The starting design is an 81-residue minibinder, built largely from strands, that lies against a nucleotidyl transferase from Frankia, the AbiEii toxin of a type IV toxin-antitoxin system. Nothing here comes from a binding experiment: every structure and every outcome is computed.

Target sequence, possibly one domain of the protein: MTAKPPPIHQRLARIGLQVGGPYGFALAGGHAVAAHGILQRPSEDVDLFADWDQRADFPAAVDAVIAASRADGLEVETELRTELIARLHITEPDNSDEVHRVELVANWRIEPPVQMDIGPVLHLDDVMAGKADALCNRAAARDFLDLDAAISSGRYTLDRLC

Starting binder sequence: SIMEVTVEGNIVIVRVDGDLLIVVVLGNELILASTVEGRARPFDLDDLFELQGSDEVVVEVPLGDRLVRVIVDRRRRIRIN

Backbone model:
């Protein structure tokens, strides 16, 4: 059984994946872990990875996501914007005390994304490679949980971590 | 090779040959994204300070023909060597 993201996260992901199609955007991070059926935990962020090979167009992709989000009636503020990484803070006008983070990253990938109902989702190998890298860099608790769940489920093995 | 460093507030951009490194500090987070690795590498600064036992943390990143040293002090100031 795969837990669905909160409605606002589904909304944000659909907006980003739909306008991000030309840029190779795929759902990543905690929501991608959940979409693969690995672990059912709340995720605070919506993570969208753009195709590395199209990174020259990443700033335009960020503009498209901002514009589409605003056109959908959301308020968008930019916390961080570079040539390869952007972080957006998004709020619903009627619920401004809940700030939702959307992280956009141009990133290299091993495998093509998997098409799901929500749109393209980063391949499991790429999701887990990112978790292993983050574990080496910062030892974040949720990266441990995601990796442990993948191994325990039989969907992934330690042999694939390098 | 020539290393070009551009500083824009909490963002430092380093170019060596055709390669790019973006360094960002946001609160307790250090983020490195380089064209050599093709992905973002987030670090927890408190964890790095503790692990390295120092008032300055150093992360080394290959870029072009160089090994670039990214140095962050406890005031979140970035230096590049």
């Amino acid at each position: 059984m795969t837990a669905k993201p909160p409605p606002i996260h589904q909304r944000l992901a659909r907006i980003g994946l739909q306008v991000g199609g030309p840029y190779g955007f795929a759902l990543a991070g905690g929501h991608a872990v959940a979409a693969h059926g690995i672990l059912q935990r709340p995720s605070e962020d919506v993570d969208l990875f753009a195709d590395w090979d199209q990174r020259a167009d990443f700033p335009a992709a960020v503009d498209a996501v901002i514009a589409a989000s605003r056109a959908d009636g959301l308020e968008v503020e930019t916390e961080l914007r570079t040539e390869l990484i952007a972080r957006l803070h998004i709020t619903e006008p009627d619920n401004s005390d809940e700030v939702h983070r959307v992280e956009l990253v141009a990133n290299w990938r091993i495998e093509p994304p998997v098409q799901m109902d929500i749109g393209p989702v980063l391949h499991l190998d790429d999701v887990m490679a990112g978790k292993a890298d983050a574990l080496c860099n910062r030892a974040a608790a949720r990266d441990f949980l995601d990796l442990d769940a993948a191994i325990s489920s039989g969907r992934y093995t330690l042999d694939r971590l390098c | 090779s020539i290393m070009e460093v551009t500083v824009e507030g909490n963002i430092v951009i380093v170019r060596v040959d055709g390669d790019l490194l973006i360094v960002v500090v946001l609160g307790n987070e250090l983020i490195l994204a380089s064209t050599v690795e093709g992905r973002a590498r987030p670090f927890d600064l408190d964890d790095l300070f503790e692990l390295q036992g120092s008032d300055e943390v150093v992360v080394e990143v290959p870029l072009g023909d160089r090994l670039v040293r990214v140095i962050v002090d406890r005031r979140r100031r970035i230096r590049i060597n």

The binder's second, third and fourth strands cover a stretch of the target that runs from a strand, through a loop and into another strand. Binder I11 rests against target L80 and T82, binder V24 and L26 also meet L80, and binder I22 lies along the loop residues T82, E83 and L84. Binder A33 sits against target I85. Salt bridges join binder R15 to target E83 and binder E29 to target R87.

Further along, binder T35 leans on target W52. In the binder's fifth strand, G38 makes a backbone-to-backbone hydrogen bond with target W108, while R39 and F43 reach the target's helical residues D133 and N137, respectively. Every edit below is to the binder, and the starting design is the first running best.

## Step 1: V24L

In simulations of the complex with the target, the V24L variant is predicted to bind far less favorably than the running best. V24, in the third strand, sits against target L80, and with leucine there the binder has no reliably predicted placement. Leucine is just as hydrophobic, but it is longer and lacks the branch near the backbone that suits valine to strands. Size or shape is therefore the likely problem, and V24 stays.

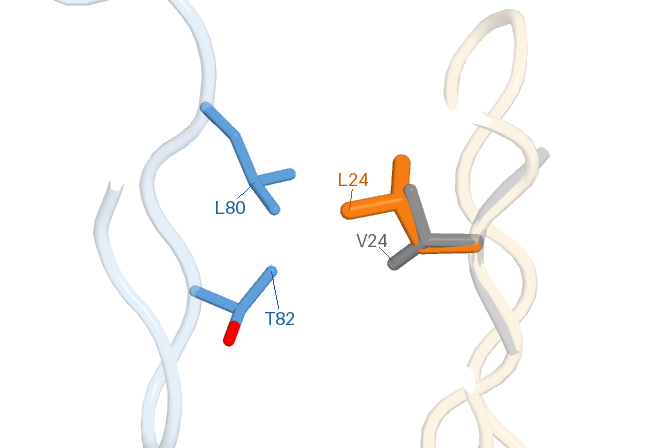
V24L overlaid on the earlier design's pose, with the old side chain in gray, the new one in orange, and target L80 and T82 in blue. The close-ups each come from a single predicted structure, whose polar contacts are dashed; the text counts only contacts that most of the models share.

## Step 2: A33G

Under A33G, the interface with the target is predicted to become much weaker. The methyl group of A33, in the fourth strand, touches target I85, whereas the glycine variant yields no dependable model of the complex. Glycine removes that small nonpolar contact and makes the backbone more flexible, and either effect could be responsible. Alanine is kept.

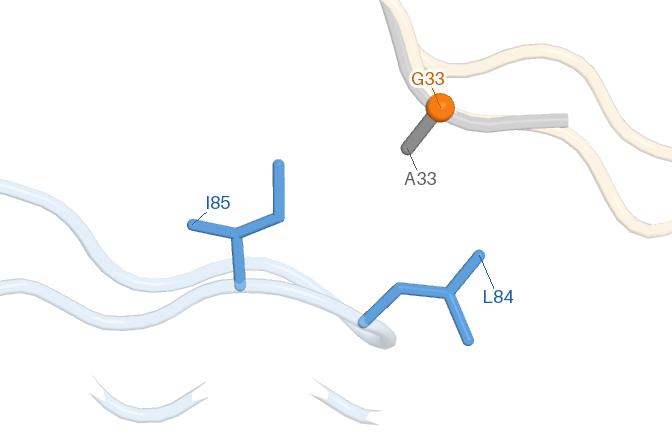
A33G superimposed on the earlier pose, beside target L84 and I85.

## Step 3: L26H

With the running best as the baseline, L26H sharply lowers predicted affinity for the target. L26 lies in the third strand and shares target L80 with V24. Histidine puts a flat, polar ring in place of an aliphatic side chain, plausibly a poor partner for a leucine. The variant's position on the target is too uncertain to show new contacts, and the edit is dropped.

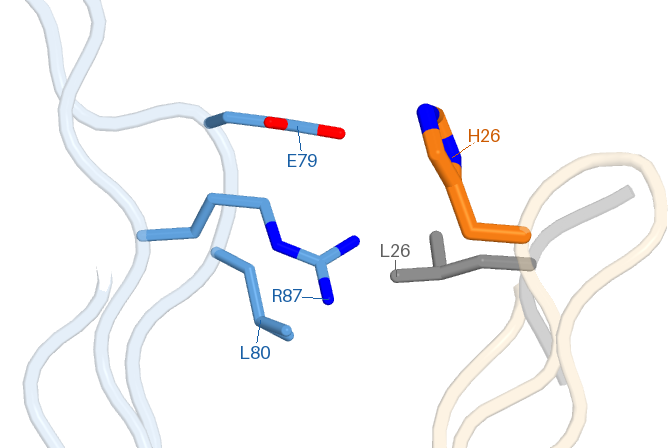
L26H with target E79, L80 and R87.

## Step 4: L26K

The L26K variant is predicted to bind less favorably than the running best, though the loss is smaller than with histidine. Again the contact with target L80 gives way to an unreliable pose. Lysine's long hydrocarbon stem may partly imitate leucine, but its charged tip needs water or an acidic partner. Both results suggest that this position prefers a nonpolar side chain, and leucine remains.

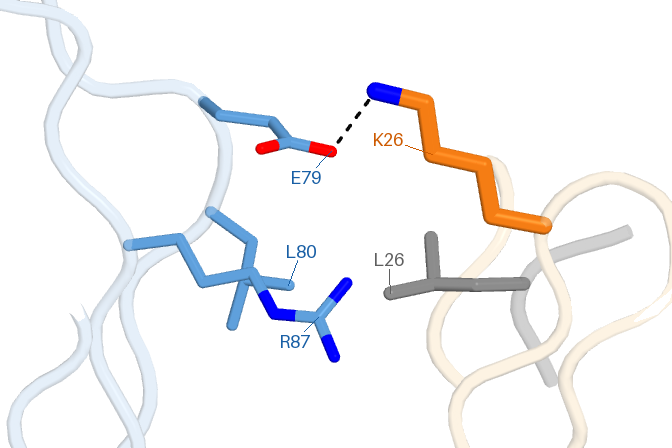
L26K near target E79, L80 and R87.

## Step 5: I22Q

Under I22Q, the modelled interface becomes far weaker. From the third strand, I22 spans the target loop at T82, E83 and L84. With glutamine, no trustworthy arrangement of the two chains emerges. A flexible chain ending in an amide probably cannot replace the compact nonpolar surface of isoleucine, even beside a partly polar loop. I22 is retained.

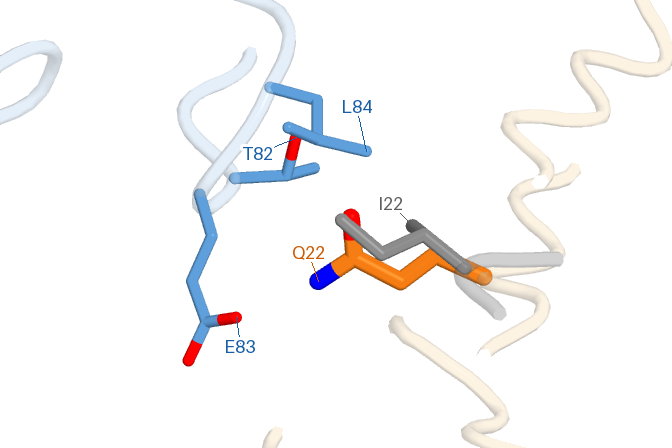
I22Q and the target loop residues T82, E83 and L84.

## Step 6: A33W

Relative to the running best, A33W greatly lowers computed affinity. The small contact between alanine and target I85 is exchanged for a bulky indole, and the binder's placement becomes uncertain. Crowding is the likely cause. Since glycine also fares badly, the site appears to need a side chain while having little room for one. Alanine stays.

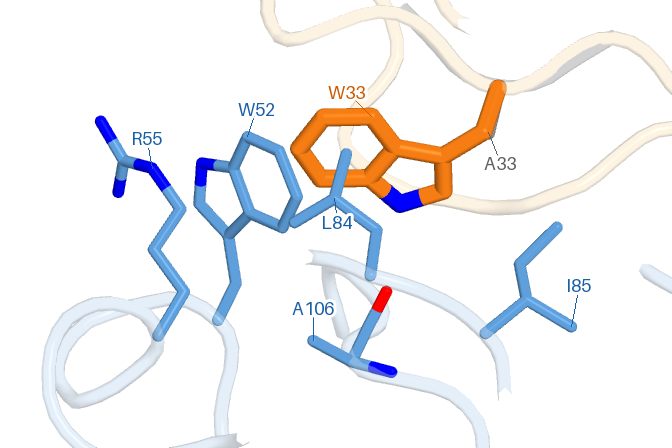
A33W laid over the earlier pose, among target W52, R55, L84, I85 and A106.

## Step 7: T35L

From simulations, the T35L variant is expected to bind much less favorably than the running best. T35 sits in a binder loop against target W52, and the leucine variant cannot be placed with confidence. Leucine might seem a natural partner for tryptophan, but it is larger than threonine and has no hydroxyl, which could disturb either the fit or the loop's shape. The edit is set aside.

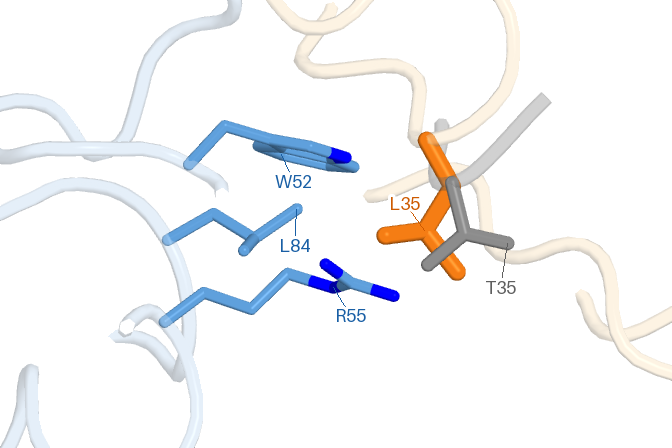
T35L with target W52, R55 and L84.

## Step 8: L26I

Under L26I, the interface is expected to become neither stronger nor weaker. Isoleucine keeps leucine's contact with target L80 and also reaches E79, without a clear benefit. Set beside histidine and lysine, this suggests that aliphatic character matters more at position 26 than exact branching. The running best keeps leucine.

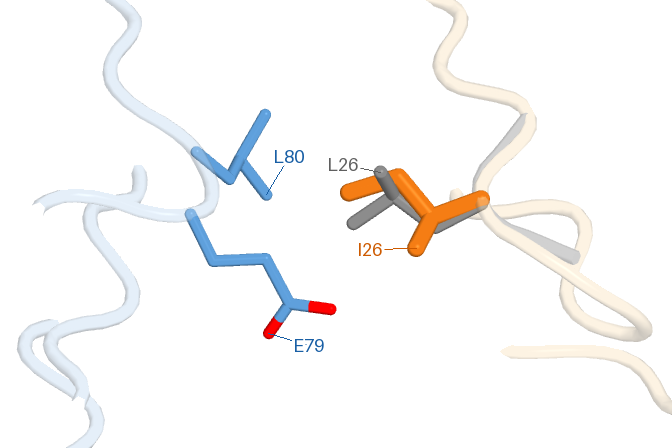
L26I beside target E79 and L80, with the old binder overlaid on the new pose.

## Step 9: P42Y

With the running best as the baseline, P42Y greatly raises predicted affinity for the target. P42, in the fifth strand, only grazes target N137 and R138. Tyrosine instead lies against E103, on a target strand, and forms a hydrogen bond with it.

The gain plausibly comes from a ring that adds contact surface while carrying a hydroxyl suited to a carboxylate. Removing proline may also help, since it restores a backbone NH and eases a constraint on the strand. The P42Y design becomes the running best.

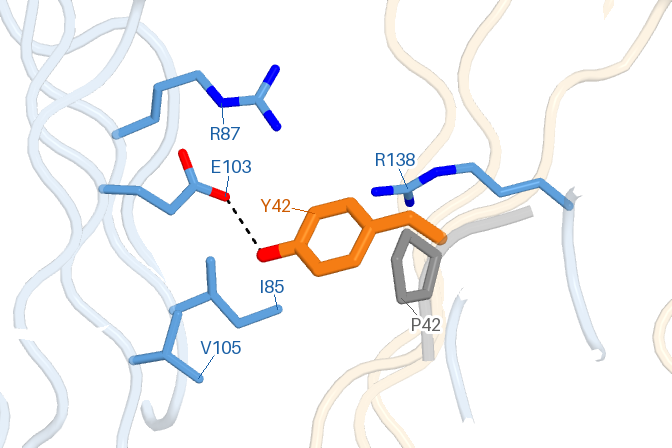
P42Y among target I85, R87, E103, V105 and R138.

## Step 10: I13R

In simulations of the complex, the I13R variant is predicted to bind more favorably than the running best. I13, in the second strand, has no consistent contact with the target. Arginine lies alongside target E83 and forms a salt bridge with it, joining binder R15 at that acidic loop residue. Its length and positive charge probably let it use a partner that isoleucine cannot. The running best is now P42Y/I13R.

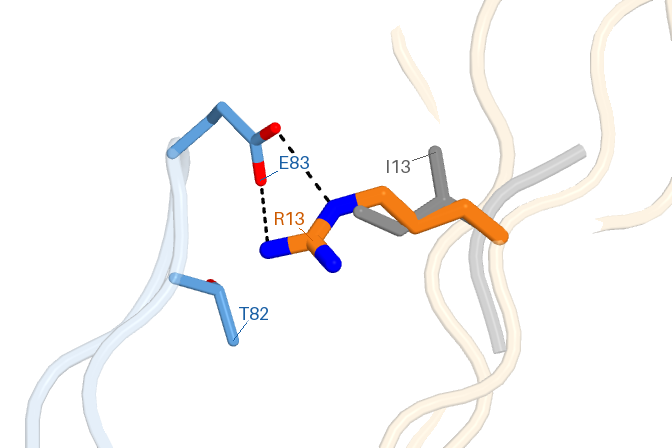
I13R next to target T82 and E83.

## Step 11: E29G

Under E29G, the predicted interface becomes weaker. E29, in the fourth strand, forms a salt bridge with target R87, while glycine makes no lasting contact. Binder Y42 also loses its packing against target E103. The charge pair may thus help hold the neighboring region in place, although glycine's flexibility could contribute too. E29 is kept.

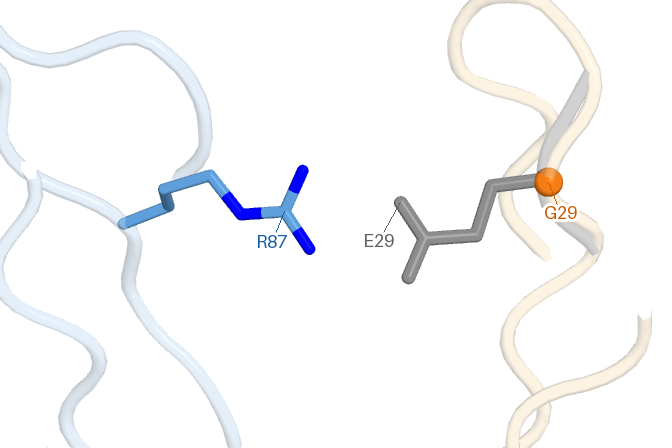
E29G and target R87.

## Step 12: D47E

Compared with the running best, D47E keeps computed affinity at about baseline. This position is in the binder's first helix, and both aspartate and the longer glutamate only brush target R138. Opposite charges are near each other, but the extra methylene produces no salt bridge. Elsewhere, binder L26 gains a contact with target R87, to no evident advantage. D47 remains.

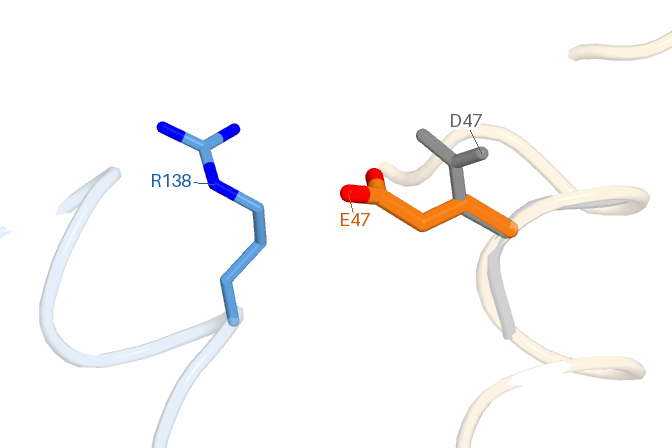
D47E near target R138, with the old binder superimposed on the new pose.

## Step 13: F43Y

The F43Y variant is predicted to bind about as favorably as the running best. Both rings rest against target N137 from the fifth strand. Unlike Y42, this tyrosine gains no hydrogen bond to the target, which suggests that the ring supplies the contact and the hydroxyl adds little. Phenylalanine stays.

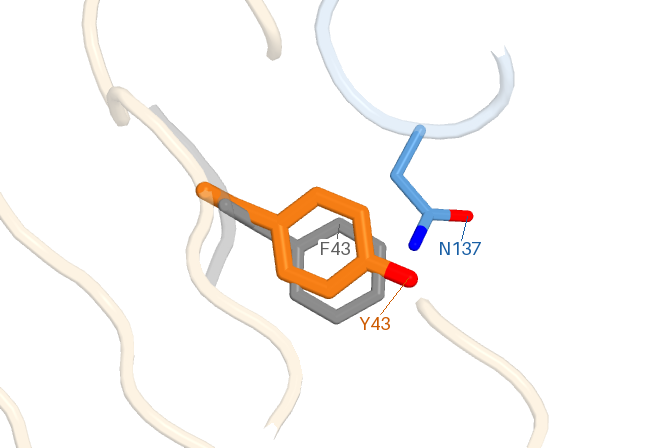
F43Y against target N137.

## Step 14: S34L

Under S34L, the interface is predicted to become weaker. In the fourth strand, serine and leucine alike make only glancing contact with target W52 and L84, so the local contacts do not explain the result. The losses appear at target E83, which no longer has its salt bridge to binder R15 or its packing with binder R13 and L20. The larger side chain may shift how the sheet sits on the target loop. S34 is retained.

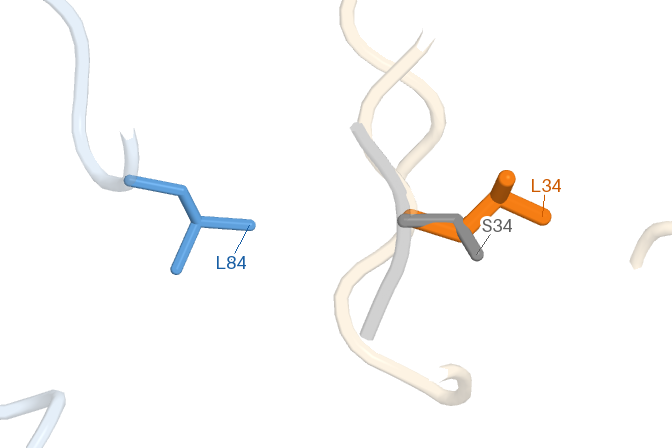
S34L beside target L84.

## Step 15: R13M

With the running best as the baseline, R13M lowers predicted affinity. Arginine's salt bridge and packing with target E83 disappear, and methionine finds no stable contact of its own. Binder I22 loses touch with E83 as well. Methionine is long and flexible but uncharged, so together with the isoleucine result this points to charge as the likely source of arginine's advantage. R13 stays.

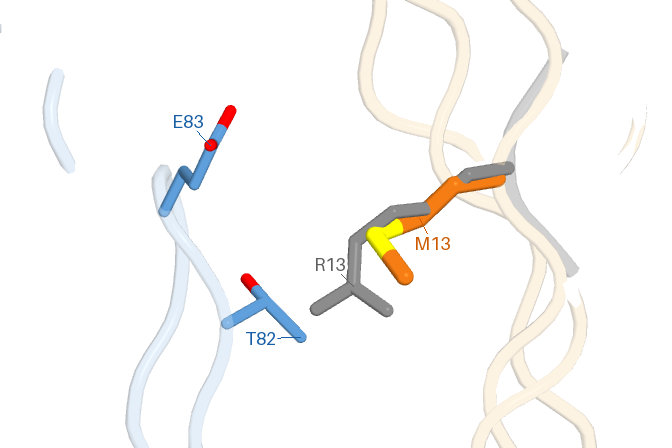
R13M with target T82 and E83.

## The resulting design

The best design overall carries P42Y/I13R. It is predicted to bind far more favorably than the start, with a confidently modelled interface.

Final binder sequence: SIMEVTVEGNIVRVRVDGDLLIVVVLGNELILASTVEGRARYFDLDDLFELQGSDEVVVEVPLGDRLVRVIVDRRRRIRIN

The starting contacts persist alongside those of R13 and Y42. In this model, binder L20 also meets target E83, L26 reaches E79, A33 touches L84, A40 rests on I85, and R39 forms a salt bridge with D133.

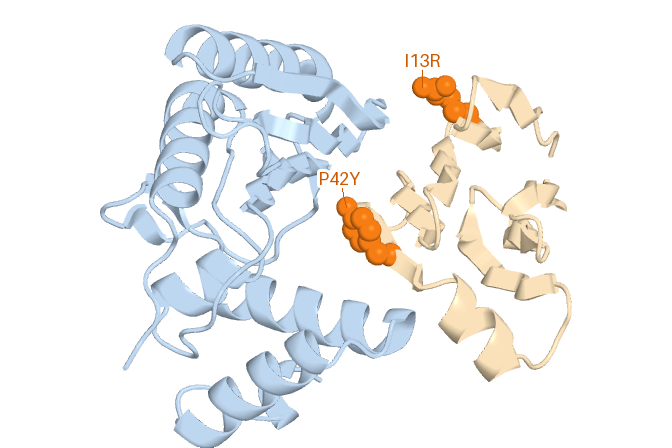
The whole final complex, with the target in pale blue, the binder in pale orange, and the side chains that differ from the start as orange spheres.

## What this target wants

The predictions favor a closely fitted nonpolar surface over target L80 through I85. On the binder, that means isoleucine at 22, valine at 24, leucine or isoleucine at 26, and alanine at 33. They also favor keeping the small serine and threonine at 34 and 35, near target W52.

Around that surface, the models reward polar groups with a definite partner: arginine at binder position 13 for target E83, glutamate at 29 for target R87, and tyrosine at 42 for target E103. Either phenylalanine or tyrosine serves at 43, and either acidic residue at 47. The contacts made by binder I11, R15, G38 and R39 hold from start to finish, but no edit tests their importance.

The predictions argue against polar replacements at binder positions 22 and 26, extra bulk at 24 and 33 through 35, glycine at 29 or 33, and loss of the positive charge at 13. Both predicted gains come from positions that begin with little or no target contact and acquire a side chain able to reach a target glutamate.